The target is an MmcQ/YjbR family DNA-binding protein.

Target sequence: MADDVDAIFQRLKRLTAEAGLPDVEESTSYGNPALKVGGKSFVAVKNAETIVISISLDDKEHLLEMAPDVYFQTDHYVGWPHLPVRAAVIGDEELRLRLIGAWLFRAPKKLAAGFKDQARS

Starting antibody Fv: VH: QVQLVQSGAEVKKPGSSVKVSCKASGGSPVFVSYHWVRQAPGQGLEWMGGILAVAGVADYNQRFKGRVTITADESTSTAYMELSSLRSEDTAVYYCARKYIWGWDVRGLDYWGQGTLVTVSS VL: DIVMTQTPLSLSVTPGQPASISCRSSQSLVDSAGKTLLHWYLQKPGQSPQLLIYFVSNRASGVPDRFSGSGSGTDFTLKISRVEAEDVGVYYCMQPYSWSITFGQGTKLEIK

All structures and binding outcomes described here are computed predictions, and none comes from an experiment.

Trial 1 makes heavy F31Y (numbering is sequential along each chain), and computed binding falls far below that of the starting design, which remains the current lead. Heavy Phe31, in CDR-H1, rests against target Asp59, Leu63 and Arg98, whereas the variant cannot be placed reliably on the target. Tyrosine adds only a hydroxyl, so this spot may lack the room or the hydrogen-bond partner for one.

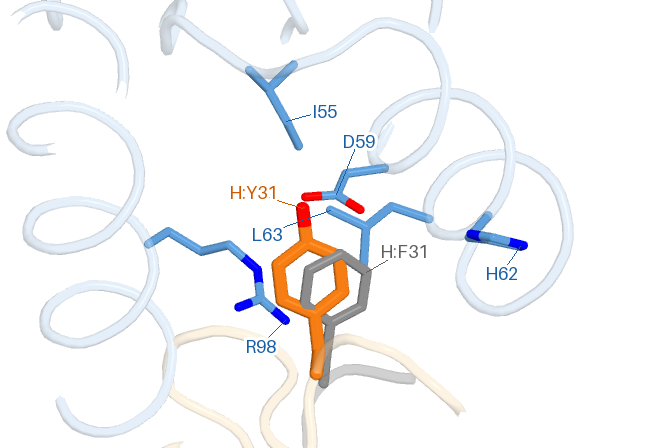
Heavy F31Y is overlaid on the earlier pose near target Asp59, Leu63 and Arg98, with the old side chain gray, the new one orange and target residues blue. Dashes in these pictures mark polar contacts in a single prediction; a bond that most other predictions lack is treated as absent in the text.

Trial 2, heavy F31Y + heavy W102G + light W99Q + light S100T, is expected to give a much weaker binder. Besides altering heavy Phe31, it removes the rings of heavy Trp102 and light Trp99, which lie against target Met66 and Arg96 respectively. Light Ser100 has no lasting contact to lose. No dependable pose emerges, and since heavy F31Y is already costly alone, the share of the other edits is unknown.

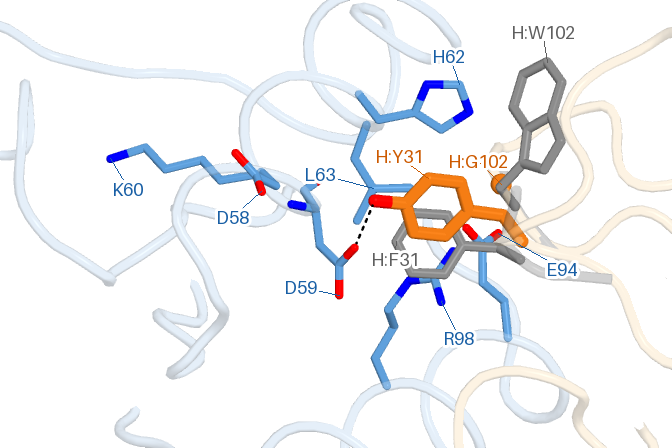
Heavy F31Y + heavy W102G are shown with target Asp59, His62, Leu63 and Arg98.

In trial 3, heavy K99S is expected to hurt binding. Heavy Lys99, in CDR-H3, forms a salt bridge with target Glu93. The variant's placement is uncertain, but a short, neutral serine cannot supply that charge pairing, which probably accounts for the loss.

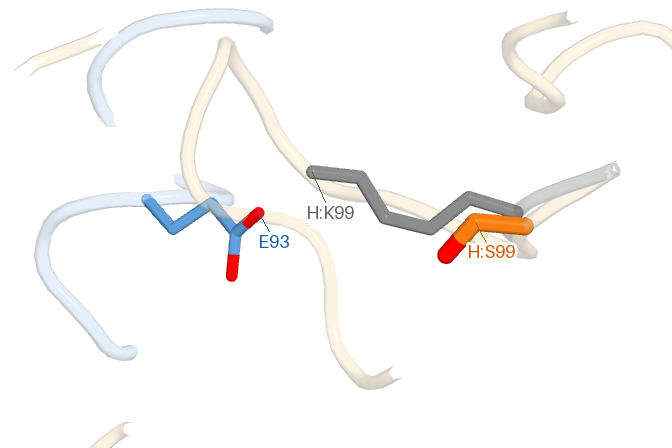
Heavy K99S is overlaid on the earlier pose beside target Glu93.

With light P96K in trial 4, computed binding goes down. Light Pro96, in CDR-L3, only grazes target Glu93. A lysine might seem a good partner for that acid, yet no trustworthy complex results. Proline may be holding the loop in shape, or the space may be too tight for a longer side chain.

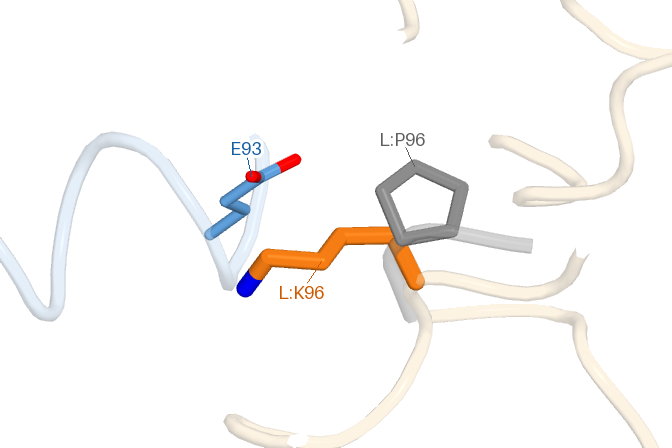
Light P96K is shown with target Glu93.

Trial 5 makes light Y97D and is expected to yield a weaker binder. Light Tyr97, also in CDR-L3, brushes target Arg96, and the variant has no settled pose. So faint a contact explains little, though a new negative charge could be unwelcome near target Glu93.

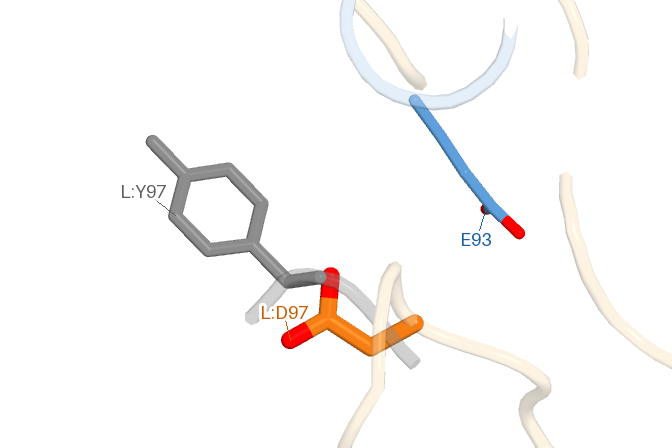
Light Y97D appears beside target Glu93.

Heavy A55E, in trial 6, sends computed binding sharply down. Heavy Ala55, in CDR-H2, hydrogen-bonds through its backbone to target Lys116, while the glutamate version finds no clear binding position. Despite that nearby lysine, the surface around target Ile100 and Leu104 is nonpolar, and burying a carboxylate there is probably expensive.

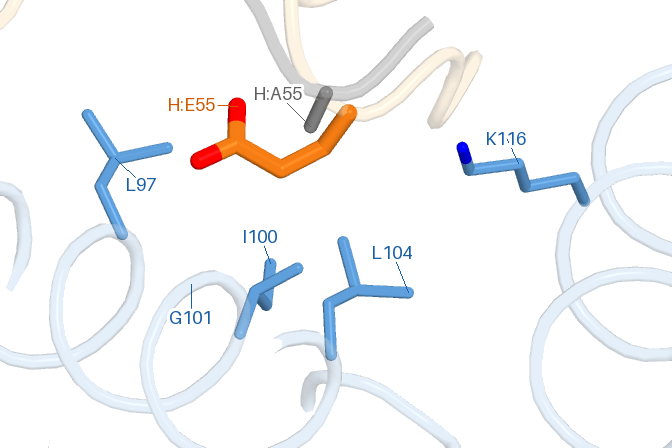
Heavy A55E is shown among target Ile100, Gly101, Leu104 and Lys116.

Trial 7 combines heavy F31Y + heavy W102G + light S32G + light Y97F, and the set is expected to hurt. It repeats the heavy edits of trial 2, takes the hydroxyl off light Tyr97, and removes the side chain of light Ser32 in CDR-L1, which hydrogen-bonds to target Arg14 and Asp92. The drop is smaller than with heavy F31Y alone, but without a reliable pose the contacts cannot say why.

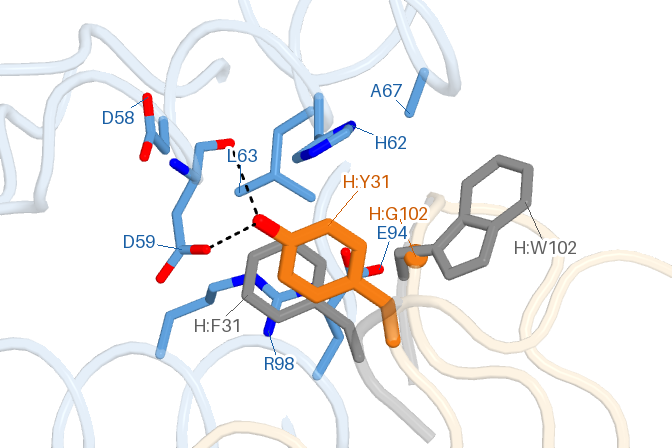
Heavy F31Y + heavy W102G appear with target Asp59, Leu63, Ala67 and Arg98.

Trial 8 takes light W99Q alone, and computed binding declines. In CDR-L3, light Trp99 lies against target Arg96, and a broad aromatic ring suits the flat, charged end of an arginine. Glutamine offers less surface and no ring, which may be why the variant has no well-defined pose.

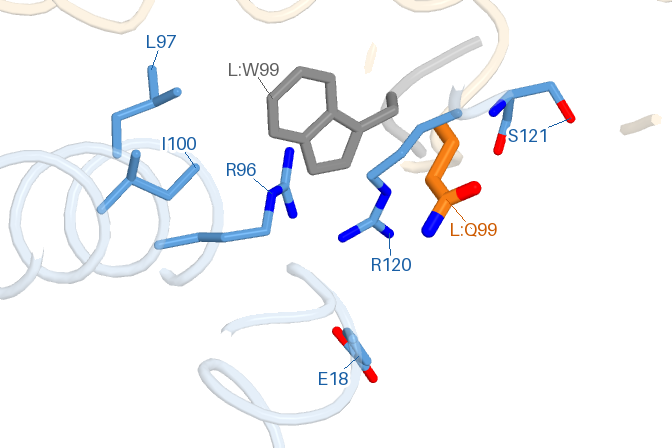
Light W99Q is shown with target Glu18, Arg96, Leu97 and Ile100.

Trial 9, heavy V30Y + heavy V57W + heavy V106S + light S100R, is expected to produce a weaker binder. In the current lead, heavy Val57 meets target Phe115, heavy Val106 meets target Glu93, heavy Val30 skims target His62, and light Ser100 has no steady partner. Most of these edits add bulk, so crowding is plausible, but the complex is unresolved and no single edit can be blamed.

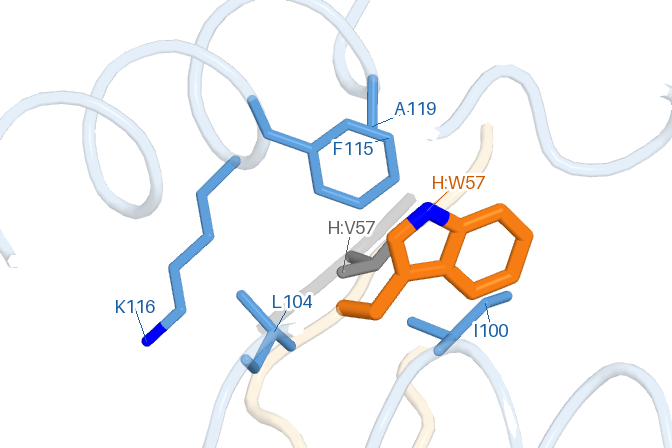
Heavy V57W is shown near target Ile100, Leu104, Phe115 and Ala119.

For heavy V30N + heavy V106N + light K35S + light P96Y in trial 10, computed binding goes down. Apart from heavy Val106 on target Glu93, the replaced residues make only glancing contacts, such as light Lys35 with target Val89 and Gly91. The variant cannot be positioned with confidence. Losing light Pro96 may contribute, as in trial 4, though the effects are not separable.

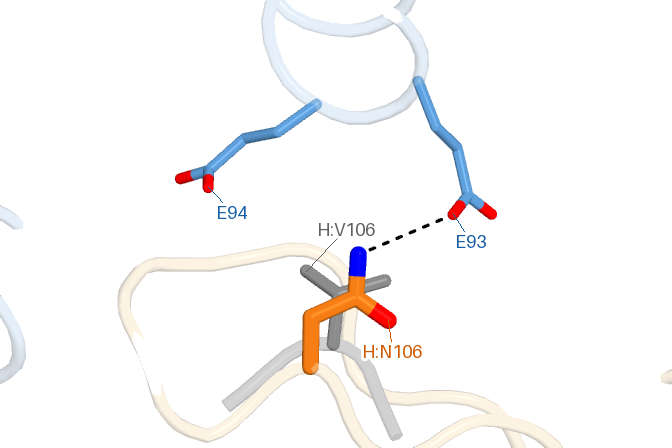
Heavy V106N appears beside target Glu93 and Glu94.

In trial 11, heavy V57T is expected to hurt badly, and the starting design is still the current lead. Heavy Val57, in CDR-H2, sits against target Phe115, and with threonine no convincing pose is found. The two side chains are nearly the same shape, so the likely trouble is a hydroxyl replacing a methyl group at a hydrophobic contact.

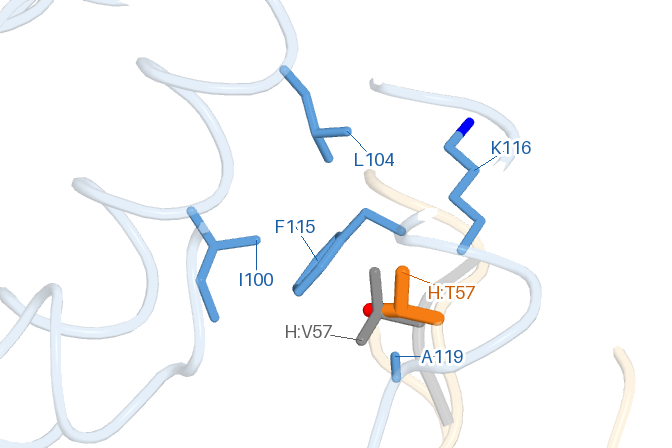
Heavy V57T is overlaid on the earlier pose near target Ile100, Leu104 and Phe115.

Trial 12 makes heavy W104N, and computed binding goes up, so this variant becomes the current lead. Heavy Trp104, in CDR-H3, only skims target Asp69 and Val70, and the asparagine keeps no steady contact. Elsewhere, heavy Lys65 comes to rest on target Ser121. The local contacts do not explain the gain, although shedding a bulky, little-used ring may let the antibody settle differently.

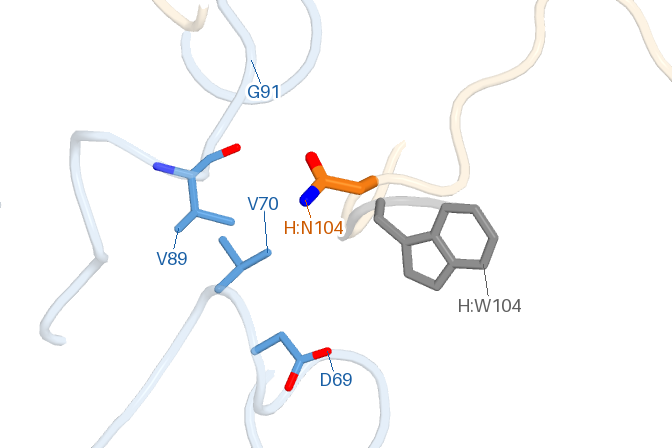
Heavy W104N is shown with target Asp69, Val70, Val89 and Gly91.

Light D31R, in trial 13, is expected to give a far weaker binder than the current lead and is not kept. Light Asp31, in CDR-L1, presses against target Asp92 and hydrogen-bonds to its backbone, despite their like charges. Arginine would remove that repulsion, yet the variant has no reliable pose. The short side chain's fit and its ability to accept a hydrogen bond seem to outweigh the charge mismatch.

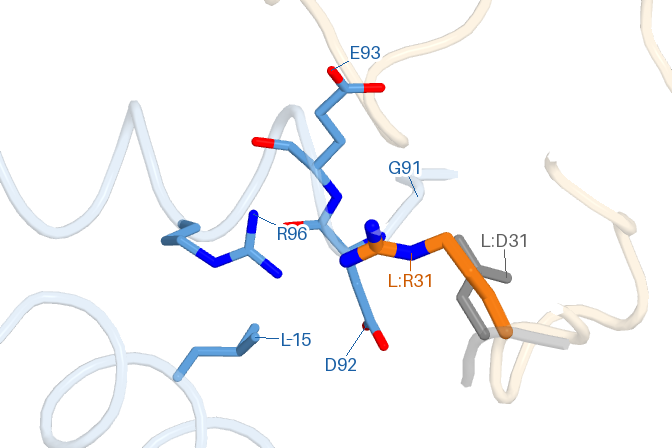
Light D31R is overlaid on the earlier pose near target Asp92, Glu93 and Arg96.

With heavy A55Y in trial 14, computed binding rises steeply, and the edit joins heavy W104N in the current lead. Just before the edit, heavy Ala55 makes only faint contact with target Leu104 and Lys116. Tyrosine lies against target Gly101 and Leu104 and makes a backbone hydrogen bond to target Lys116. A glycine leaves a hollow on a helix surface, and a ring can probably fill it without the cost of burying a charge, unlike the glutamate of trial 6.

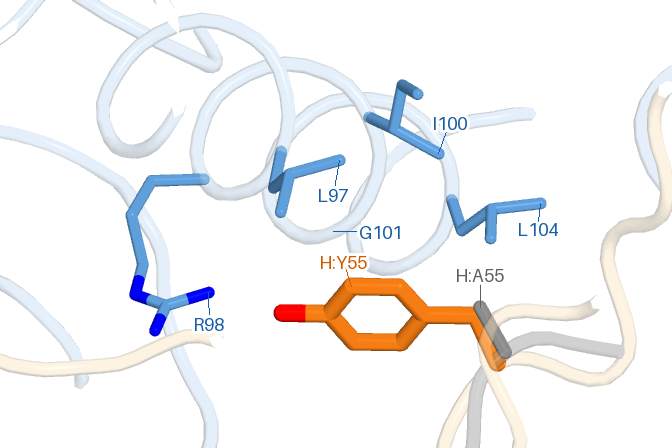
Heavy A55Y is shown among target Leu97, Ile100, Gly101 and Leu104.

Trial 15, heavy W102L + heavy V106S + light S32A + light W99N, is expected to give a stronger binder, and all four edits pass into the current lead. Heavy Leu102 keeps the tryptophan's contact with target Met66 and adds target Ala67, a nonpolar pair that suits leucine. Heavy Ser106 gives up a marginal touch on target Glu93 and Glu94. Light Ala32 loses the serine's side-chain hydrogen bonds but keeps its contact with target Arg11 and its backbone bond to target Asp92. Light Asn99 merely brushes target Glu18 and Arg96, where tryptophan covers target Arg96, Leu97 and Ile100.

Meanwhile, heavy Ile101 gains packing against target Glu93 and Glu94 and loses its backbone hydrogen bond to target Arg98. A reseated CDR-H3 may explain the gain, but no edit is isolated. Given trial 8, light W99N could even be a cost that the others offset.

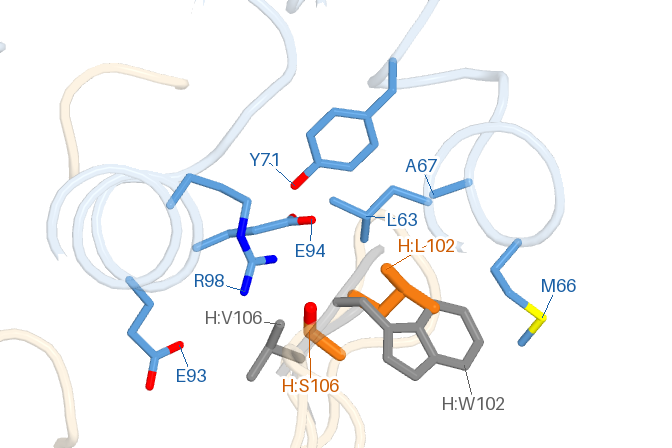
Heavy W102L + heavy V106S are shown with target Met66, Ala67, Glu93 and Glu94.

Trial 16 makes heavy V30Q, and computed binding is about unchanged, so the current lead keeps its valine. Heavy Val30, in CDR-H1, now nestles against target Leu63 and Arg98, with a backbone hydrogen bond to the latter. Glutamine only grazes target Asp59 and His62. The contacts do not explain why the exchange makes so little difference.

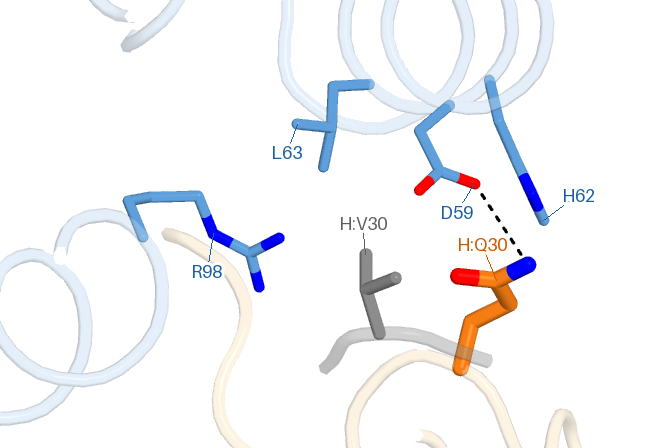
Heavy V30Q appears with target Asp59, His62, Leu63 and Arg98.

The best design overall is that of trial 15, carrying heavy A55Y + heavy W102L + heavy W104N + heavy V106S + light S32A + light W99N. It is expected to be a much stronger binder than the start, and its interface is predicted with confidence.

Final sequence: VH: QVQLVQSGAEVKKPGSSVKVSCKASGGSPVFVSYHWVRQAPGQGLEWMGGILAVYGVADYNQRFKGRVTITADESTSTAYMELSSLRSEDTAVYYCARKYILGNDSRGLDYWGQGTLVTVSS VL: DIVMTQTPLSLSVTPGQPASISCRSSQSLVDAAGKTLLHWYLQKPGQSPQLLIYFVSNRASGVPDRFSGSGSGTDFTLKISRVEAEDVGVYYCMQPYSNSITFGQGTKLEIK

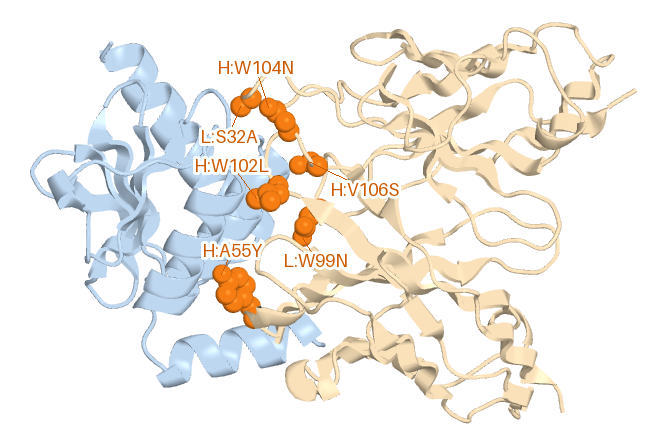
The whole final complex shows the target in pale blue and the binder in pale orange, with side chains that differ from the start as orange spheres.

Against this target, the predictions favor hydrophobic packing from CDR-H2: an aromatic ring at heavy 55 over target Gly101 and Leu104, valine at heavy 57 against target Phe115, and heavy Leu52 on target Leu97 and Ile100. In CDR-H3 they favor a positive charge at heavy 99 for target Glu93, with nonpolar side chains at heavy 101 and 102 reaching target Leu97 and Met66 respectively. They also favor keeping heavy Phe31, which ends up against target His62, along with light Asp31 at target Asp92 and light Pro96 at target Glu93. Heavy 104 does better with asparagine than tryptophan, and heavy 30 tolerates glutamine.

The predictions argue against adding a hydroxyl at heavy 31 or 57, placing an acid at heavy 55 or light 97, or trading light Trp99 for glutamine on its own. They also disfavor arginine at light 31 and lysine at light 96, even though each position lies beside an acidic target residue.